Side-chain chemistry at a nanobody interface with Imm1

How can one binder satisfy a surface that is partly oily and partly polar? This site on the Actinopolyspora immunity protein Imm1 combines hydrophobic side chains on strands with loops bearing histidines, acidic residues and exposed backbone. A nanobody must fit both while compensating polar groups for the water it displaces.

Target: MTTIDTATVLTVMFDQHRGSQYAYTPEETATLLDRVVTESTEGNRTTLVTVWDRPARSHHDEGEPQYPPAYLRVAVDPDTGWGAMTWIGTAEVLDTFNPHAPEDAPELVFACDGPDLLPASASLPQTDVRRALTEYTHTGTRPTTVQWQQGYLAL

Starting nanobody: DVQLVESGGGLVQPGGSLRLSCAASGFTFSDYGMGWFRQAPGKEREFIGGISRDGGRTYYAVSVKGRFTISRDNSKNTLYLQMNSLRPEDTAVYYCAATPYLIFNIASFYQYWGQGTLVTVSS

The two are predicted to dock like this:
Amino acid sequence: MTTIDTATVLTVMFDQHRGSQYAYTPEETATLLDRVVTESTEGNRTTLVTVWDRPARSHHDEGEPQYPPAYLRVAVDPDTGWGAMTWIGTAEVLDTFNPHAPEDAPELVFACDGPDLLPASASLPQTDVRRALTEYTHTGTRPTTVQWQQGYLAL
Amino acid sequence: DVQLVESGGGLVQPGGSLRLSCAASGFTFSDYGMGWFRQAPGKEREFIGGISRDGGRTYYAVSVKGRFTISRDNSKNTLYLQMNSLRPEDTAVYYCAATPYLIFNIASFYQYWGQGTLVTVSS
Repeated sequence: MTTIDTATVLTVMFDQHRGSQYAYTPEETATLLDRVVTESTEGNRTTLVTVWDRPARSHHDEGEPQYPPAYLRVAVDPDTGWGAMTWIGTAEVLDTFNPHAPEDAPELVFACDGPDLLPASASLPQTDVRRALTEYTHTGTRPTTVQWQQGYLAL
Repeated sequence: DVQLVESGGGLVQPGGSLRLSCAASGFTFSDYGMGWFRQAPGKEREFIGGISRDGGRTYYAVSVKGRFTISRDNSKNTLYLQMNSLRPEDTAVYYCAATPYLIFNIASFYQYWGQGTLVTVSS
């Protein structure tokens, strides 16, 4: 793996109606990632994650907006240990795919201008979500440690 | 200068219809997905529907599905919202917005926003 130098920034938006948080160092990145896994789906909040060569900014942040080529949308329910992700880009929208999902796997909720459900087949063990997010922070590209399917909310 | 301008808002009785337009300029309209949002007084902005770059795919929030129809005309750089069977809870300022991303229902992904047009539904 090519080591990405200090030009790589992790941006996380825990609530799409509030500003972003940023991590610039490996230590900050690990801390912020842990929050993503533990805080991502309580109530009607959307957690958006991106790794880019600069901080991503929405109109809720200070300064001119800066829109990265992709985001991960992350849902995790720490009480049950399930999670799911959506890769959102300009060329594709993909949900995670669990080929071994049990029949009673949850349909996780994202709160993004109203509750929407991901299919149960998108739900993964939380450990797989954390592993994929960790990969993403090192590569800046769509994680390969999980499988993907056509996104339920894709254009 | 990028500009999105909504028009067609006004006062309408419950059960009535309105058609909103959104005129776009200053960017390549056909490269962007488009969405409609609304914001009622004292509430957070709500996604109500979106349409793909070529108009071939639409998505609607549950609260408006079956009553509202989104269309676009890329030759006129215009986005439309046909609103039927209007209810008092549809009262809001309606915003059009443009996104370079391929997902509709995340407000933070919309790069350009209009100023809004007021729709009031009351008897």

All structures and binding outcomes here are computed predictions, not measurements. Residues are numbered sequentially along each chain, without an antibody numbering scheme. Each step modifies the reference, the best design so far, and is compared with it.

1. Problem: What does I106L, which shifts a side-chain branch in the binder's CDR3 loop, do? Solution: It is predicted to be neutral, so the start remains the reference. Leucine keeps isoleucine's contacts with target Leu48 and Cys112 and adds Gln16, while binder Ile103 loses target Val93. Either shape seems to fit in this background.

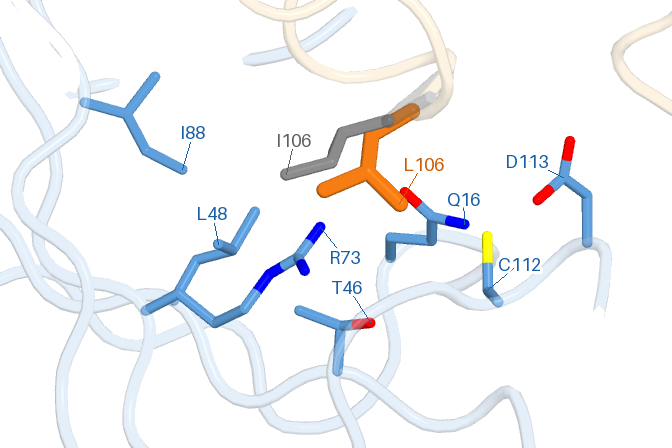
I106L near target Gln16, Leu48 and Cys112, with the old side chain gray, the new one orange and target residues blue. Dashes in these pictures mark polar contacts in a single prediction; some don't hold up in repeat predictions, and the text doesn't count them.

2. Problem: How does A107E, placing an acid in CDR3, fare? Solution: Predicted affinity rises sharply, and this becomes the reference. Alanine only grazes target Gln16 and His59. Glutamate lies against target His17 and hydrogen-bonds to His59 and His60, while its backbone bonds to Gln16, His59 and Asp113. A long hydrogen-bond acceptor probably suits this histidine cluster, outweighing a lost backbone bond between binder Leu102 and target Leu155.

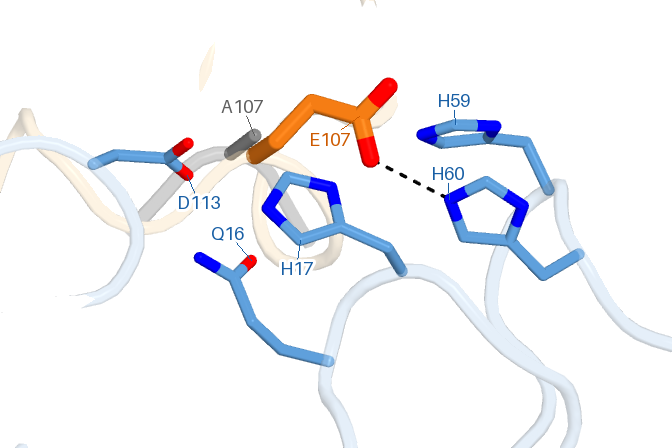
A107E with target Gln16, His17, His59, His60 and Asp113.

3. Problem: What follows from I51V+L102V+F104M+S108G, spanning CDR2 and CDR3? Solution: The variant ranks lower and is set aside. Val102 lacks leucine's backbone bond to target Gly89, and Met104 only brushes target Leu155, where phenylalanine rests. Gly108 keeps one hydrogen bond to target Gln16 but gives up packing there and against Met13. Binder position 51 has no lasting contact either way. Thinner packing may be responsible, but no single change can be blamed.

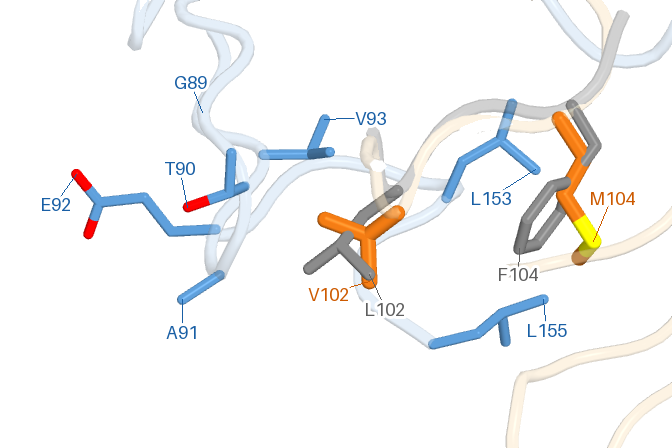
L102V+F104M with target Gly89 through Val93, Leu153 and Leu155.

4. Problem: What does one extra methyl group in CDR3, S108T, do? Solution: Predicted affinity falls, so serine stays. Threonine keeps target Met13 and reaches Leu48, but loses packing and one of two hydrogen bonds with Gln16. Next door, binder Glu107 loses its backbone bond to target His59. Despite new contacts elsewhere, the branch may unsettle a closely fitted stretch of loop.

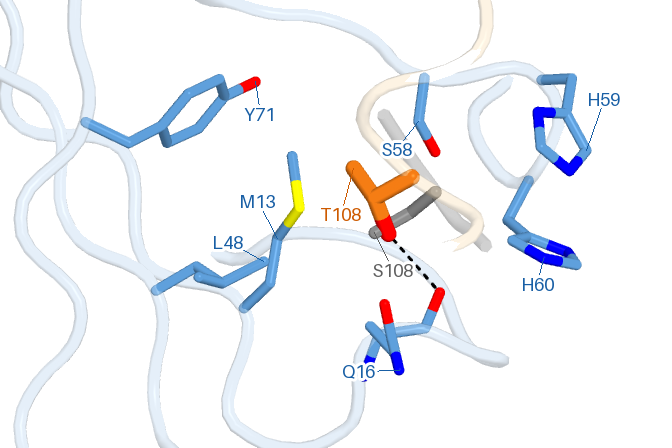
S108T with target Met13, Gln16, Leu48 and His59.

5. Problem: What happens when Y110R trades a CDR3 ring for a positive charge? Solution: The change is predicted to be strongly deleterious and is dropped. Both residues bond to target Tyr67 through their backbone, so that contact does not explain it. Binder Tyr101, Glu107 and Ser108 each lose a contact, suggesting that tyrosine may support the loop's shape.

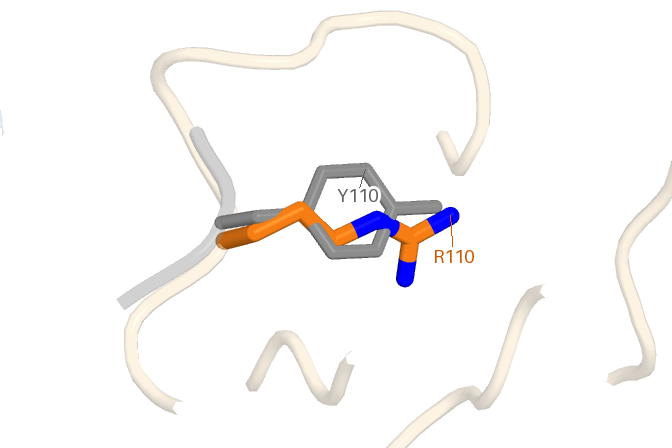
Y110R, with no target residue near enough to draw.

6. Problem: How does the bulkier set I51F+T58I+F104W+F109Y compare? Solution: It ranks far lower, and the reference stands. Neither CDR2 position holds the target before or after. In CDR3, Trp104 loses target Leu155, and Tyr109 exchanges target Ile88 for Met13. Binder Tyr101 also loses its packing with target Ile88, Gly89 and Thr90. Extra bulk may displace the loop, though the individual effects cannot be separated.

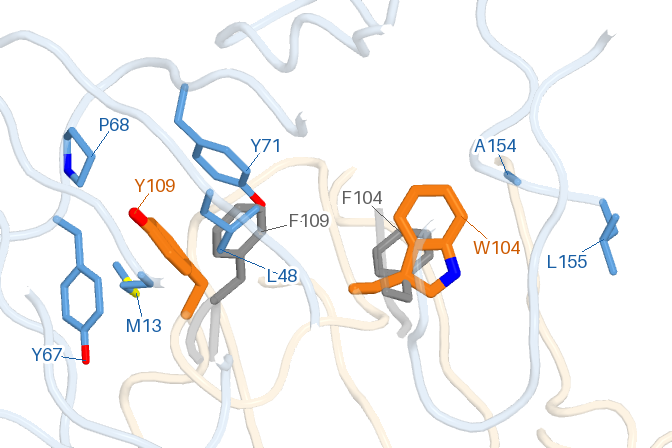
F104W+F109Y with target Met13, Leu48, Tyr71 and Leu155.

7. Problem: What comes of adding a side chain in CDR1 with G33V? Solution: Predicted affinity increases, and Val33 joins the reference. Neither residue touches the target consistently at this step. Binder Tyr101 gains target Pro68, but other packing is lost, so the contacts offer no clear explanation. Valine might restrain a backbone that glycine leaves flexible.

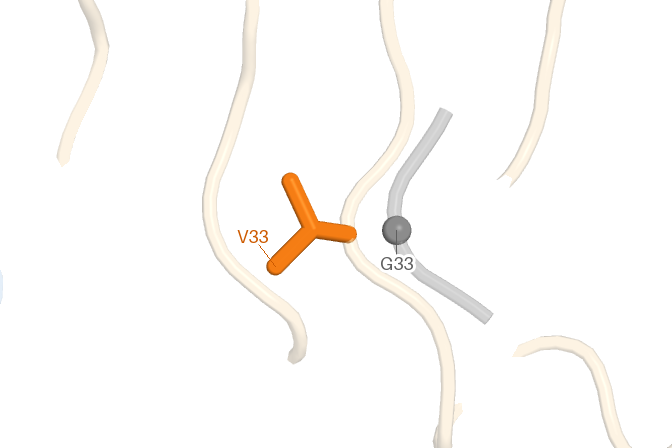
G33V, with no target residue within drawing range.

8. Problem: Where does D54E+R57T+Y101I+S108F, in CDR2 and CDR3, rank? Solution: It ranks far lower and is discarded. Binder Tyr101 nestles among target Tyr67, Pro68, Tyr71 and Gly89 and bonds to the Pro68 backbone, whereas isoleucine merely skims Ile88 and Gly89. Phe108 finds hydrophobic partners but forfeits serine's bonds to target Gln16. Thr57 loses arginine's bond to target Ala154, and binder position 54 stays out of contact. Lost hydrogen bonds plausibly contribute, in unknown shares.

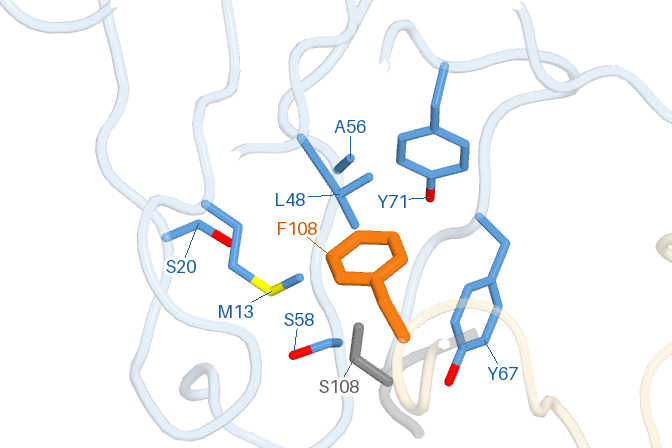
S108F with target Met13, Leu48, Ser58 and Tyr71.

9. Problem: What is the effect of exchanging CDR3 rings with Y101H alone? Solution: Predicted affinity decreases steeply, so tyrosine is retained. Histidine still bonds to the backbone of target Pro68 and picks up Ile88, but no longer packs against Tyr67 or Pro68. Binder Ser108 also loses its bonds to target Gln16. The pocket appears to need tyrosine's reach and broader surface, beyond the hydrogen bond itself.

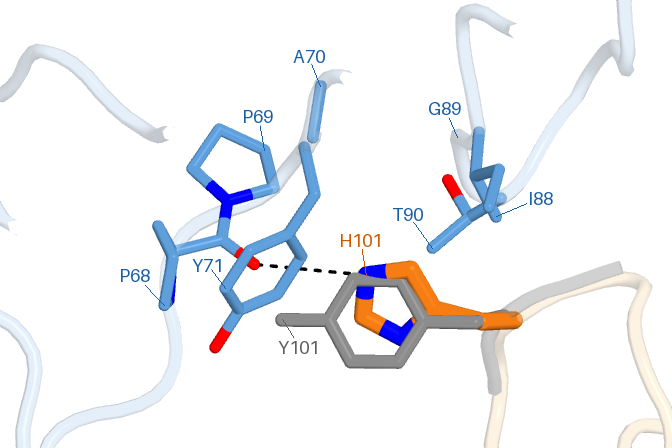
Y101H with target Pro68, Tyr71, Ile88 and Gly89.

10. Problem: Does swapping one CDR2 cation for another, R57K, matter? Solution: The change is predicted to be tolerated, without gain, and Arg57 stays. Both side chains hydrogen-bond to the backbone of target Ala154, so arginine's guanidinium group seems to offer nothing special here.

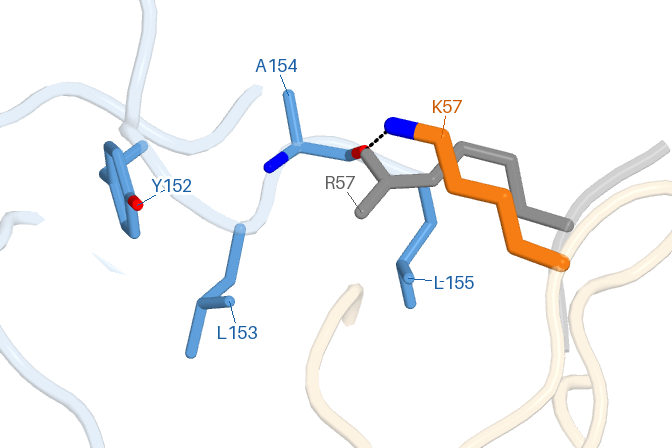
R57K beside target Tyr152, Leu153, Ala154 and Leu155.

11. Problem: How does F109I, from aromatic to aliphatic in CDR3, perform? Solution: Predicted affinity is about level, leaving the reference unchanged. Phenylalanine touches target Leu48, Tyr71 and Ile88, while isoleucine retains only Tyr71, and binder Ser108 loses its bonds to target Gln16. New framework contacts with target His17, His59 and Asp113 may compensate. The ring appears dispensable.

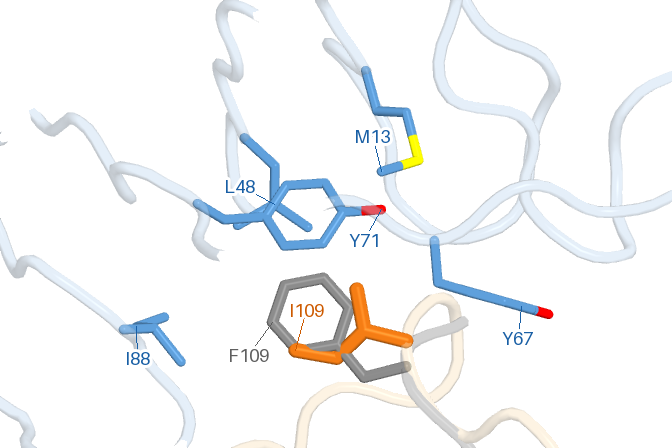
F109I with target Leu48, Tyr71 and Ile88.

12. Problem: What does I106L do now that the binder carries Val33 and Glu107? Solution: Here it is predicted to be deleterious, and isoleucine remains. Leucine keeps target Gln16 and Leu48 but trades Cys112 for Thr46, and binder Tyr101 and Asn105 each lose a contact. Isoleucine now reaches Gln16 by itself, so leucine may have lost the compensation it offers in step 1. The same change can rank differently in a new background.

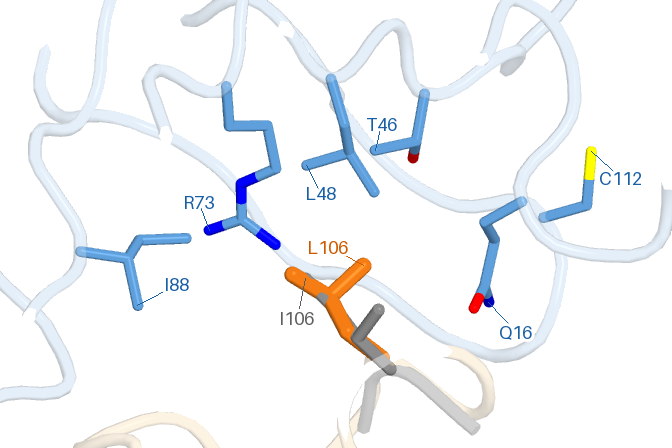
I106L with target Gln16, Thr46, Leu48 and Cys112.

13. Problem: What results from Y59F+L102N+F104K+F109W, in CDR2 and CDR3? Solution: The set is predicted to be severely damaging and is not kept. Asn102 loses leucine's backbone bond to target Gly89 and its packing along Thr90, Ala91 and Glu92. Trp109 loses target Ile88, and binder position 59 remains marginal. Lys104 adds bonds to the backbone of target Tyr152 and Leu153, yet these do not rescue the set. Lost hydrophobic packing is a possible cause, though no change is isolated.

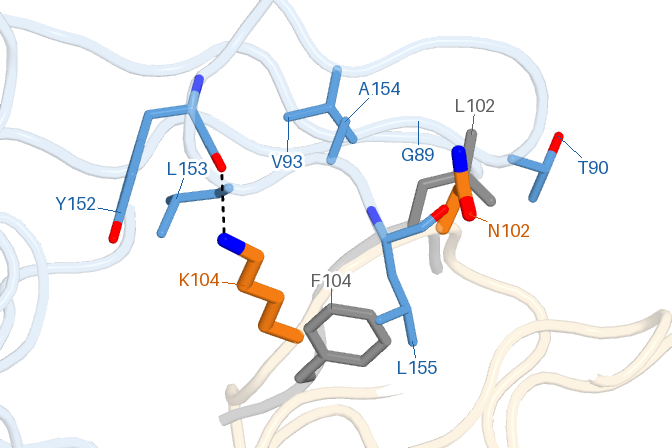
L102N+F104K with target Gly89, Thr90, Val93 and Tyr152 through Leu155.

14. Problem: What happens when E107N replaces the CDR3 acid with a shorter amide? Solution: Predicted affinity falls, and Glu107 is kept. Asparagine still meets target His17 and bonds to His59 and His60, although binder Ser108 loses a bond to target Gln16. With such similar contacts, glutamate's advantage may lie in its length or charge, especially if a histidine is protonated.

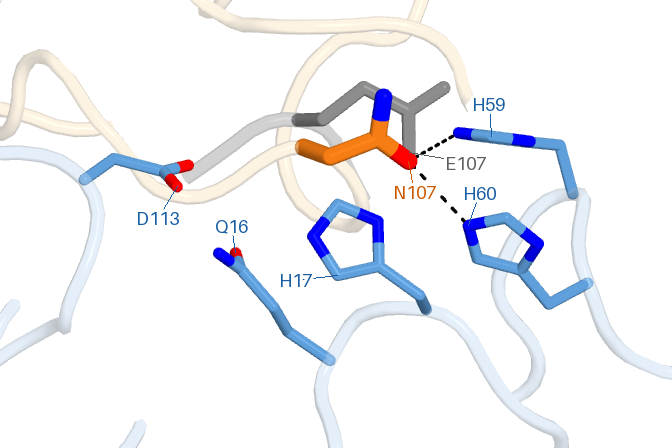
E107N with target Gln16, His17, His59 and His60.

15. Problem: How does reshaping CDR3 with P100I+I103L+F104P+F109L turn out? Solution: The combination is predicted to be beneficial and becomes the reference. Ile100 keeps proline's contact with target Thr90, and Leu103 extends from target Ile88 to Val93 and Leu153. Pro104 meets target Leu155, which phenylalanine no longer holds in the preceding reference. Leu109 preserves packing with target Leu48, Tyr71 and Ile88, while binder Leu102 regains its backbone bond to target Leu155. A closer nonpolar fit is a likely reason, but credit belongs to the whole set.

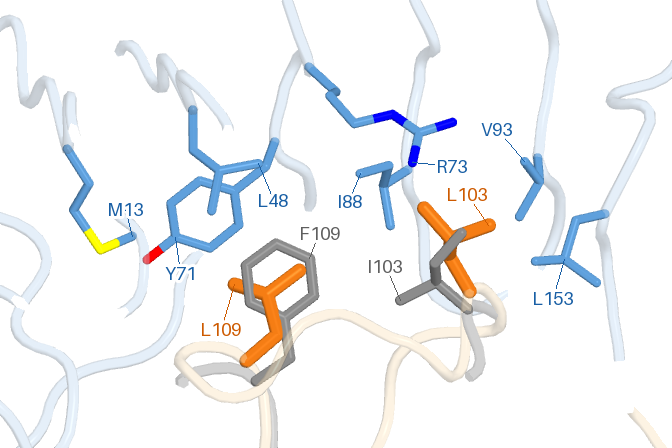
I103L+F109L with target Leu48, Tyr71, Ile88, Val93 and Leu153.

16. Problem: What does removing a CDR2 charge with R57V do? Solution: It is predicted to be neutral, so the reference holds. Arginine's bond to the backbone of target Ala154 disappears, while binder Val57 and Leu102 settle against target Leu155. Nonpolar contact apparently substitutes for the hydrogen bond.

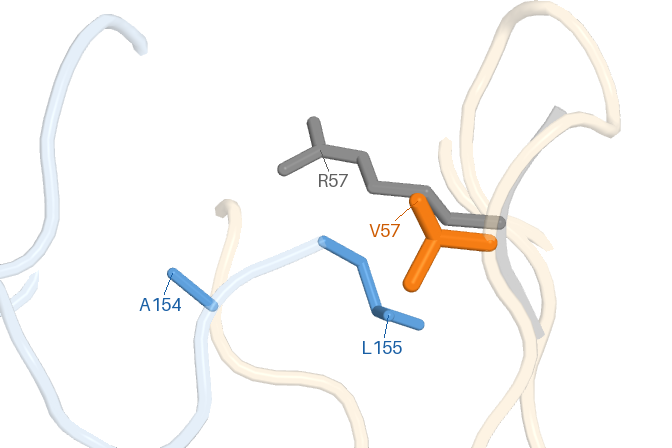
R57V beside target Ala154 and Leu155.

The best design overall carries G33V+P100I+I103L+F104P+A107E+F109L. It ranks far higher than the start, and its interface is modelled with confidence.

Final nanobody: DVQLVESGGGLVQPGGSLRLSCAASGFTFSDYVMGWFRQAPGKEREFIGGISRDGGRTYYAVSVKGRFTISRDNSKNTLYLQMNSLRPEDTAVYYCAATIYLLPNIESLYQYWGQGTLVTVSS

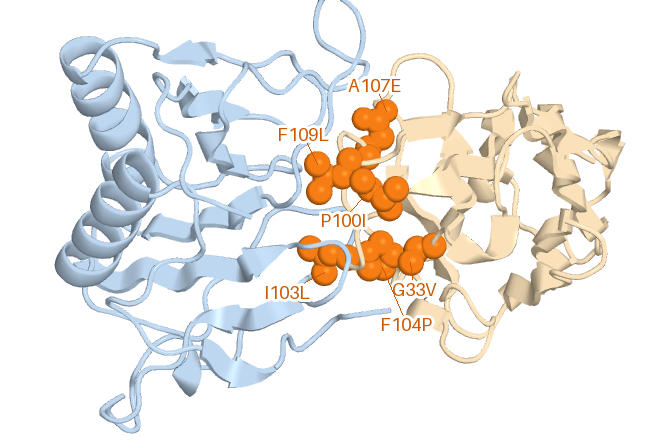
The final complex, with the target pale blue, the binder pale orange and side chains that differ from the start shown as orange spheres.

What does Imm1 want from a binder? The predictions favor an interface carried mainly by CDR3. The clearest preferences are glutamate at binder position 107, facing target His17, His59 and His60, and tyrosine at binder position 101, among target Tyr67, Pro68 and Tyr71. They also favor keeping the binder's small Ser108 and branched Ile106 beside target Gln16. Binder Tyr110 and Val33 may help indirectly, although Val33 does touch target Leu155 in the final model.

Nonpolar residues at binder positions 100, 102, 103, 104 and 109 are favored as a group, covering target Leu48, Tyr71, the stretch from Ile88 to Val93, Leu153 and Leu155. Binder position 57 is permissive, accepting arginine, lysine or valine. The predictions argue against histidine at 101, alanine or asparagine at 107, threonine at 108, arginine at 110 and, once Val33 and Glu107 are present, leucine at 106. A polar residue at 102 and larger rings at 109 also warrant caution, though that evidence comes only from combined changes.